# Nanobody design against a Flavobacterium DUF6265 protein

The target, a DUF6265 domain-containing protein from Flavobacterium: MKSHKLPLVIALVLACLASCKNNSSEKKFDKLEKLNWLVGNWEQKLPDGTLKETWTKQNDSTFSGDSYFITPKDTVHFESIKLTQRAEELTYNATVVGQNNDEPVQFKLTSDADNTFAFENPAHDYPQKITYKKINGTSLVATISGKQQGKPTSESYAMTKK

The starting nanobody: QVQLVESGGGLVQAGGSLRLSCGASGTSSSFFFMGWYRQASGKQRELVASILSNGAADYADSVKGRFTISRDNAKNTVYLQMNSLKPEDTAVYYCKALAATTPPPIAYWGQGTQVTVSS

Structure prediction before any mutation:
């Protein structure tokens, strides 16, 4: 009688642990995982230089981005980004290199429908909205938009994955 | 609101010199790229010279050795010193700047200044 009670207790404990682990780990960073395609090296060639944006997975909750401008003479690193999920909130934290004491400006995810990821900060001067749209596995369009002095303004960058 | 304003254009005889200036107003932000473009009548706009925030300068082949780009960070101003001017340099000269406020940068353009080189 004691041996059959011990197997039952072990089975209940194992079932509870498996259920809790599966629930707690399976969906922690689901919003960020929708952006796994962003990881890599992206660029757009322009008449005056090449815009490059590099994304790496830092850990399960954070992607790191870095933006460069490349000319025949040199390269400048002008921006760093942290894309971080905490609970159900995904944030886009942009730091202009050498400005604002390296304090980031935060934008919050407001939409991820139709392969289009929109991040907003209504209190920011300009832009108030940043959008990354996946066109396919090797193409994206990044858009900044908002109002400058009450005037609707938008600028887009079509990048390809290298 | 950021505005770029060019100055220093005008009429000059071949072999002469001009210095263009482009000042930015309405921002305390620095620009990681500043450049001079020109557009001759009936032609496409072309890059003439550019300078990065680290001071690295680049030039179109047609102006190397005659033109010098420089910047004054305290005045938030970019300059184009144009020496040994030729009639072929006749164009409207435009200033461009790129600012980082978010990772897709913001592009600003000036309204242009006319340079006319007579023979």

The site consists mostly of target strands, with some loops. The binder's CDR3 lies among hydrophobic target residues such as F78, Y126, I144 and Y157. CDR1 meets target F69, CDR2 covers target T71 to V76, and framework residues help surround target D48. Numbering is sequential along each chain, not by an antibody scheme.

However plausible they look, all structures and binding effects here are computed, not measured. Each design mutates the incumbent, the best binder so far.

## CDR3 and the CDR2 edge

Does P104→L bind the target more tightly than the incumbent? No, predicted binding is weaker. At this CDR3 position, leucine keeps proline's contacts with target A142, I144 and Y157 and adds a backbone hydrogen bond to target E79. However, the binder's P103 stops packing against E79, and its S30 loses a hydrogen bond to target Q99. Proline's ring may help hold the loop in shape.

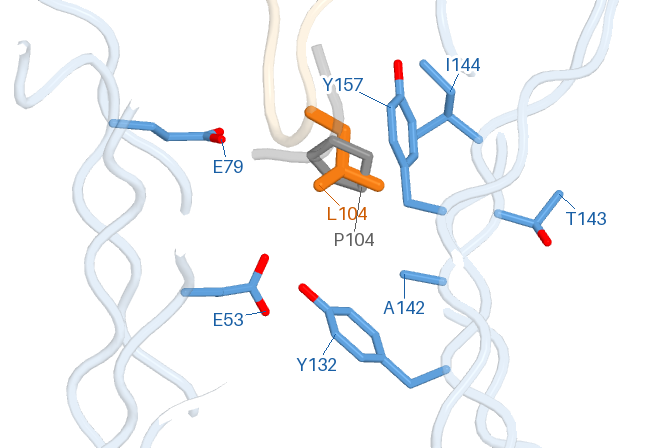
P104→L beside target A142, I144 and Y157, with the old side chain gray, the new one orange and target residues blue. These views use one predicted model apiece and draw its polar contacts as dashes; a bond that most other predictions lack is treated as absent in the text.

Would D58→E make a stronger or a weaker candidate? Neither; it is predicted to be equivalent. Both acids rest against target P72 and K73, and the longer glutamate also hydrogen-bonds to the K73 backbone. Water probably competes for such bonds at this CDR2 edge. The incumbent keeps D58.

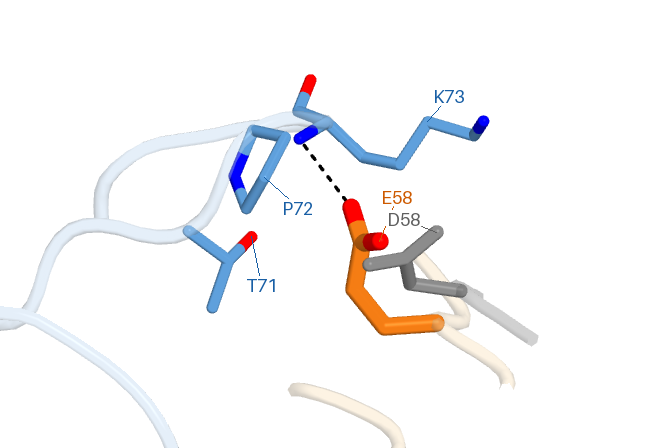
D58→E with target T71, P72 and K73.

Does T101→M/P103→R improve complementarity? No, predicted binding worsens sharply. Methionine, like threonine, only grazes the target. Arginine trades proline's packing on target E79, I81 and Y92 for I130, Y132, A142 and I144, plus a backbone hydrogen bond to E79. Framework packing on target D48 also disappears. A bulky charge among hydrophobic residues is a plausible cause, but neither mutation is tested alone.

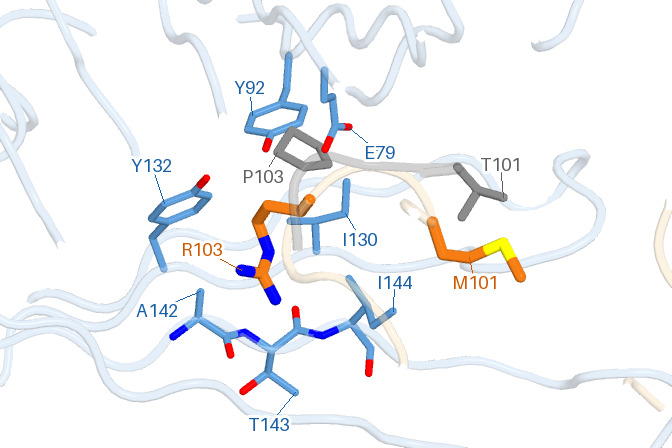
T101→M/P103→R near target E79, Y92, I130 and Y132.

## The CDR3 return strand

How does I106→K change binding? It greatly erodes predicted binding. Lysine forms a salt bridge with target E155 but gives up isoleucine's contact with target Y126, and the binder's T102 parts from target F107. The charge pair apparently cannot replace the hydrophobic packing.

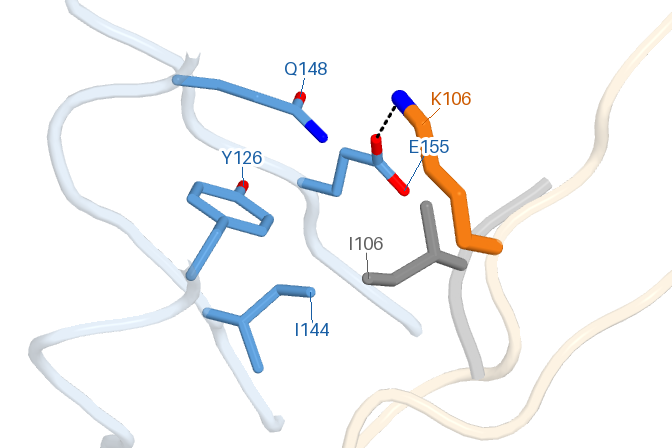
I106→K with target Y126, I144 and E155.

Is P105→K a stronger binder than the incumbent? No, it is predicted to be far weaker. Proline nestles against target L51, F78 and Y157. Lysine keeps the L51 contact and the backbone hydrogen bond to Y157, but no longer packs against either ring. A flexible, charged chain seems a poor substitute for compact proline here.

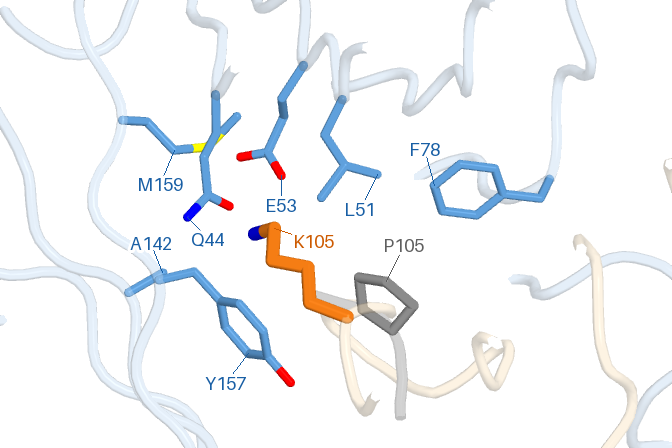
P105→K among target L51, F78 and Y157.

Does T101→Y/P105→I bind more tightly? No, modelled binding is much weaker. Tyrosine gains packing on target Y126 and P127. Isoleucine keeps target F78 and the backbone bond to Y157, but loses packing on L51 and Y157. The mutations cannot be separated, though both replacements of P105 suggest that its shape matters beyond being hydrophobic.

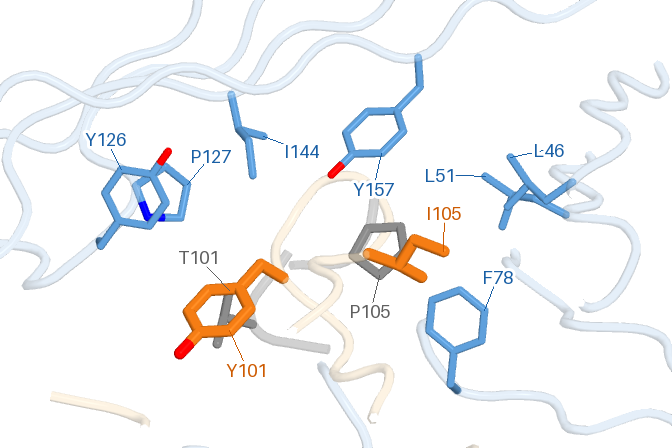
T101→Y/P105→I with target L51, F78, Y126, P127 and Y157.

## The aromatic patch under CDR1

Would F32→H/S53→T be a stronger or a weaker candidate? Far weaker, the predictions suggest. In the incumbent, F32 of CDR1 lies against target F69 and F78, while S53 of CDR2 only brushes target V76. The variant cannot be placed reliably on the target, so its contacts are unknown.

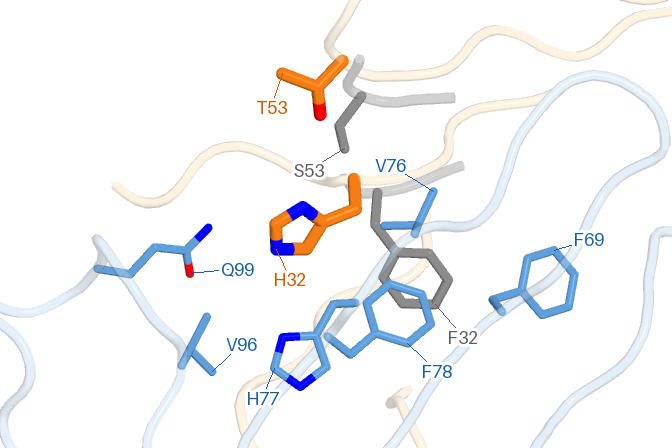
F32→H/S53→T near target F69, V76 and F78.

Does F32→H alone improve complementarity? No, predicted binding worsens greatly, again without a trustworthy placement. Histidine is therefore enough to cause the loss, without S53→T. Its smaller, polar ring probably suits target F69 and F78 poorly.

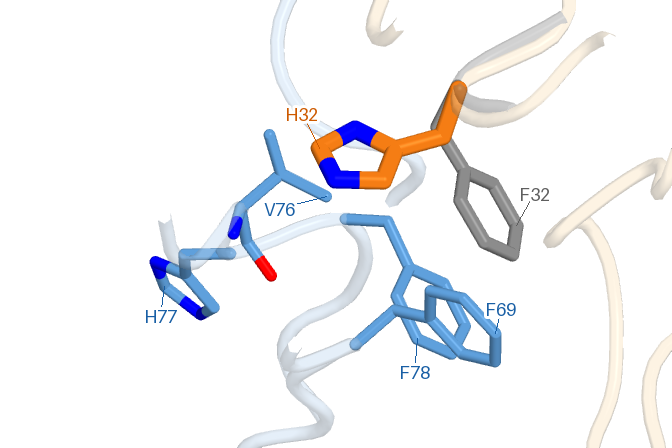
F32→H laid onto the incumbent's pose, with target F69, V76, H77 and F78.

How does F32→Y change binding? It severely erodes predicted binding, and the binding mode is again uncertain. Tyrosine adds only a hydroxyl to the ring that meets target F69 and F78. Together with histidine, it suggests that this patch needs a wholly nonpolar partner.

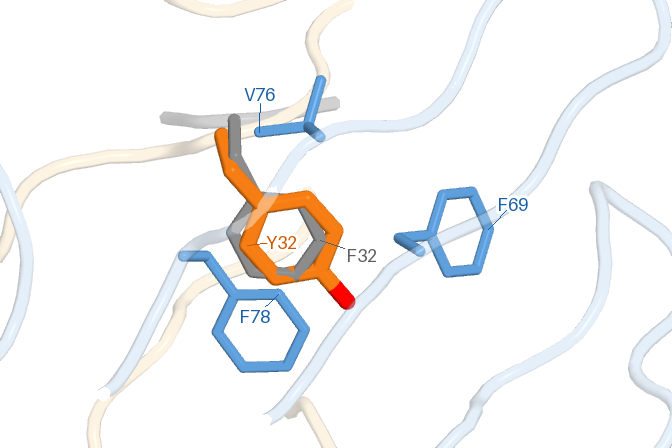
F32→Y with target F69, V76 and F78.

## CDR3 and its CDR1 neighbors

Is I106→V a stronger binder than the incumbent? Yes, it is predicted to be stronger. Valine keeps the contact with target Y126 and adds one with I144, while the binder's P103 gains contact with target A94. A smaller side chain that stays hydrophobic, unlike lysine, may let the loop settle closer. This design becomes the incumbent.

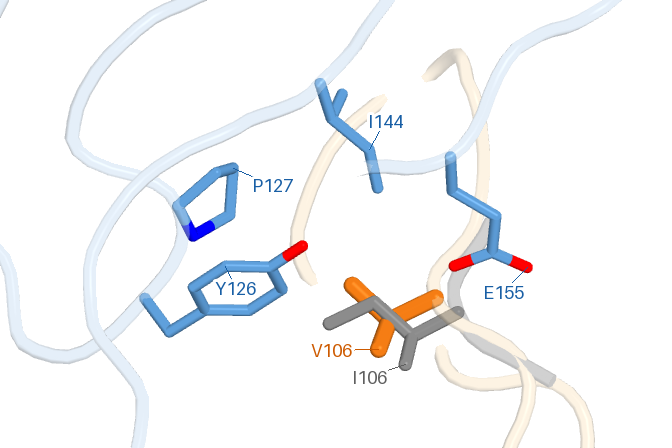
I106→V with target Y126, P127 and I144.

Does S29→R/P103→G bind more tightly? No, predicted binding is essentially unchanged. Serine 29 in CDR1 has no lasting target contact, whereas arginine forms a salt bridge with target D125 and hydrogen-bonds to Q148 and the Y126 backbone. Glycine exchanges proline's packing on target E79, I81, Y92 and A94 for a backbone hydrogen bond to E79. The binder's T102 also loses target P127 and I130. Gains and losses may cancel, and neither mutation is kept.

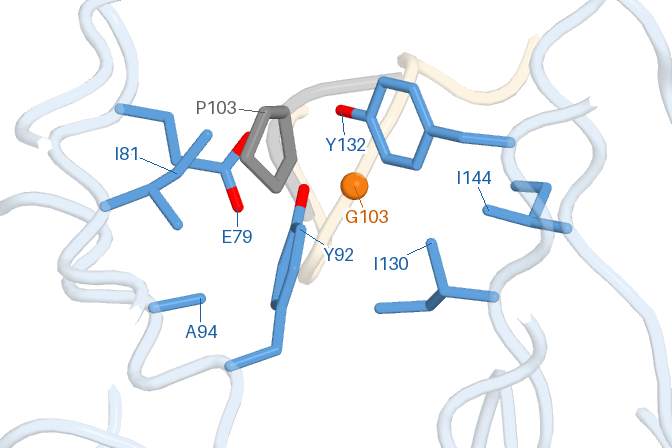
P103→G with target E79, I81, Y92 and A94.

Would S29→R/L98→F be a stronger or a weaker candidate? Weaker, according to the prediction. Arginine again engages target D125 and the Y126 backbone. In CDR3, phenylalanine keeps leucine's contact with target F69 and also presses on D48, while the binder's framework L47 loses its contact with D48. The larger ring may crowd this area, though its effect is not isolated.

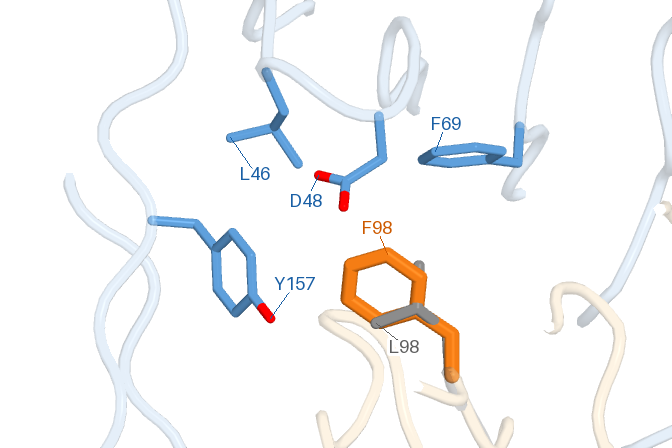
L98→F with target L46, D48 and F69.

Does T102→A/P103→G improve complementarity? Yes, predicted binding improves. Alanine keeps threonine's contact with target F107 but gives up P127 and I130. Glycine again swaps proline's packing for a backbone bond to target E79. Elsewhere, the binder's D58 gains a hydrogen bond to target T71, and its A100 backbone gains one to target Q99. Small neighbors may let the loop's backbone fit better, but neither earns the credit alone. Both join V106 in the new incumbent.

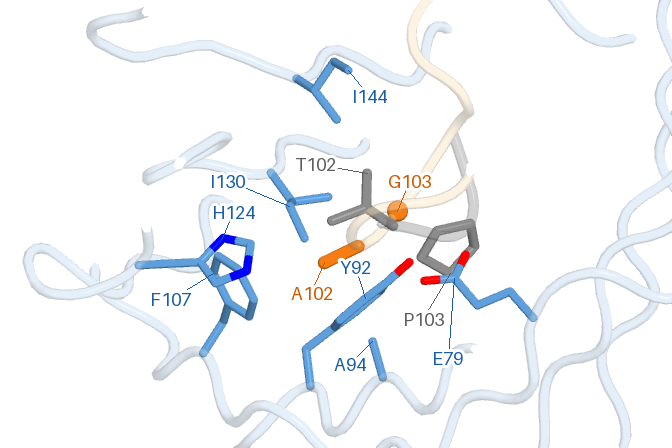
T102→A/P103→G with target E79, Y92, F107 and I130.

How does A102→Q change binding? It leaves predicted binding about as it is. Glutamine keeps target F107, adds packing on target A94, V105 and H124, and hydrogen-bonds to target Q99 and H124. There appears to be room here, but the cost of ordering and desolvating the side chain may offset its contacts. A102 stays.

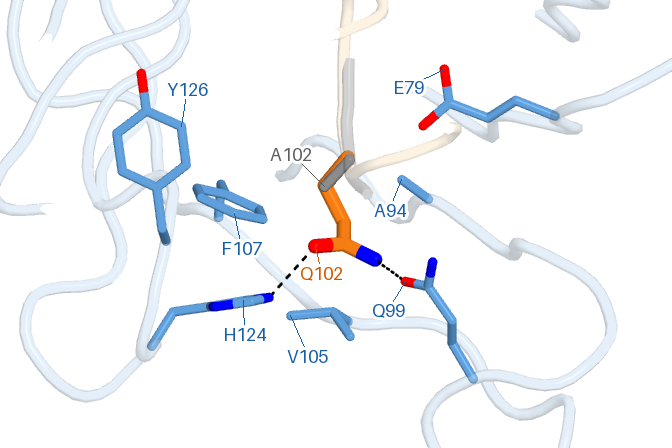
A102→Q with target A94, Q99, V105, F107 and H124.

Is F33→L a stronger binder than the incumbent? No, the two are predicted to be equivalent. Leucine touches target D48 and F69 just as phenylalanine does, so this CDR1 position does not seem to need an aromatic ring. The incumbent keeps F33.

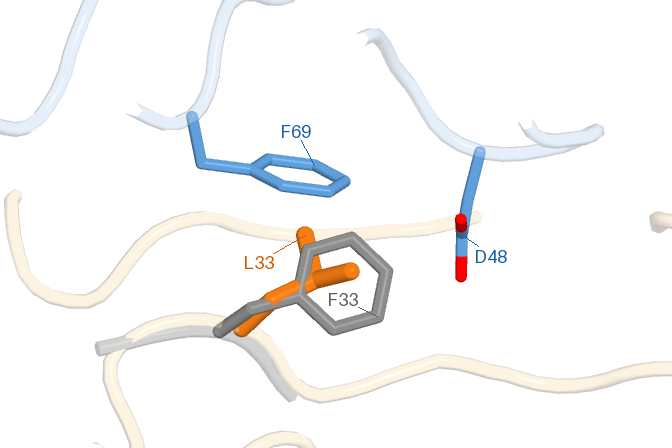
F33→L with target D48 and F69.

## The CDR3 backbone along the target strands

Does G103→N bind more tightly? No, predicted binding is far weaker. Asparagine retains the backbone bond to target E79 and adds hydrogen bonds to target E53, S67 and Y132, so the contacts do not explain the loss. Burying an amide may be costly, or the loop may be strained.

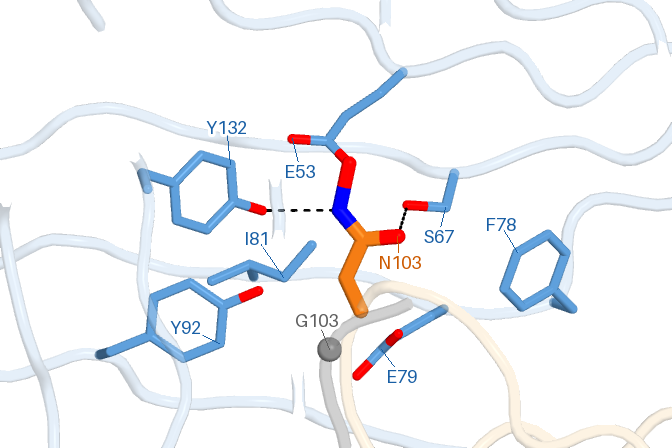
G103→N with target E53, S67, E79 and Y132.

Would T101→I/P104→S be a stronger or a weaker candidate? It is expected to be weaker. Isoleucine packs against target Y126 and P127, which threonine only skims. Serine keeps target I144 and Y157 but loses A142. The binder's V106 also leaves target Y126, and its A107 loses a backbone bond to target E155. As with P104→L, removing proline may unsettle the loop, though T101→I could contribute.

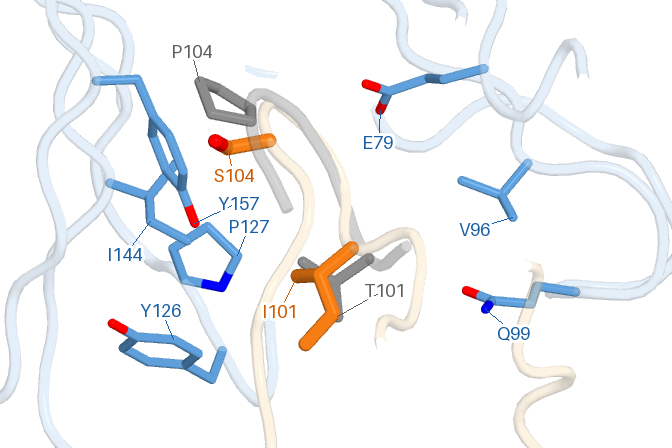
T101→I/P104→S with target Y126, P127, I144 and Y157.

Does A107→N improve complementarity? No, predicted binding is about the same. Asparagine preserves alanine's backbone bond to target E155 and adds side-chain hydrogen bonds to E155 and Y157, while the binder's D58 loses its bond to target T71. The shared backbone contact may be what matters here. A107 stays.

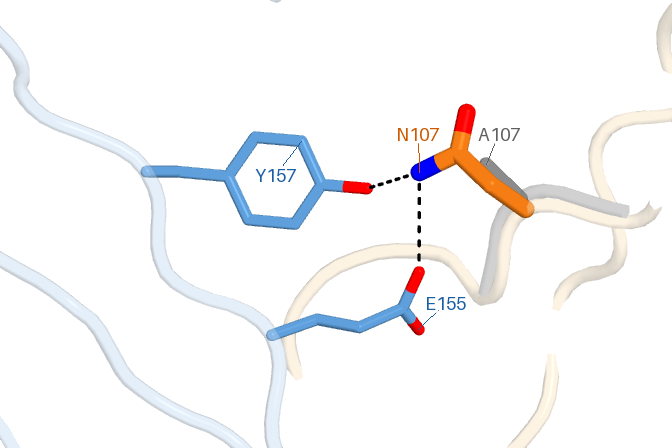
A107→N with target E155 and Y157.

## The whole interface

The best design carries T102→A/P103→G/I106→V. It is predicted to bind far better than the starting nanobody, and its interface is modelled with confidence.

Its sequence: QVQLVESGGGLVQAGGSLRLSCGASGTSSSFFFMGWYRQASGKQRELVASILSNGAADYADSVKGRFTISRDNAKNTVYLQMNSLKPEDTAVYYCKALAATAGPPVAYWGQGTQVTVSS

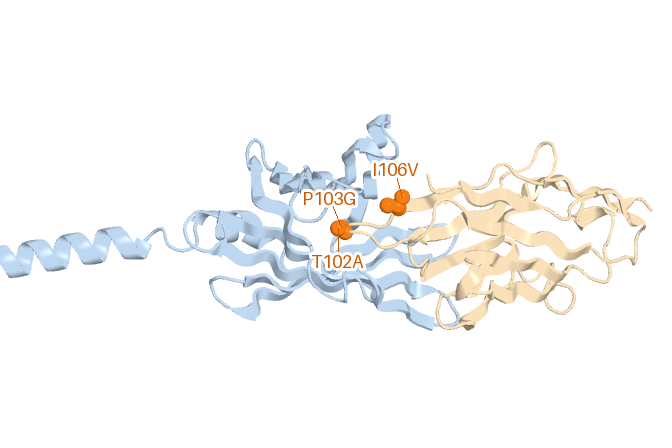
The final complex, with the target pale blue, the binder pale orange and the side chains that differ from the start shown as orange spheres.

## What this target wants

The predictions favor a nonpolar phenylalanine at binder position 32, against target F69 and F78. In CDR3 they favor proline at 104, against target A142, I144 and Y157, and proline at 105, against target L51, F78 and Y157. Position 106 does best with a small hydrophobe, valine, between target Y126 and I144. Alanine 102 and glycine 103 are favored as a pair, with the glycine backbone bonded to target E79.

The binder's Y37 and K96 hold target D48, and its L52 and N54 meet target D74, but these positions remain untested. Conservative changes at binder positions 33 and 58, glutamine at 102 and asparagine at 107 are tolerated without predicted gain.

The predictions argue against polar rings at 32, asparagine at 103, replacing proline 104 or 105, and lysine at 106. Larger residues at 98 and 101, and arginine at 103, are suspect, though seen only in pairs. Extra hydrogen bonds and salt bridges are no guarantee of better predicted binding: this target appears to favor a compact, largely nonpolar CDR3 whose backbone pairs with its strands.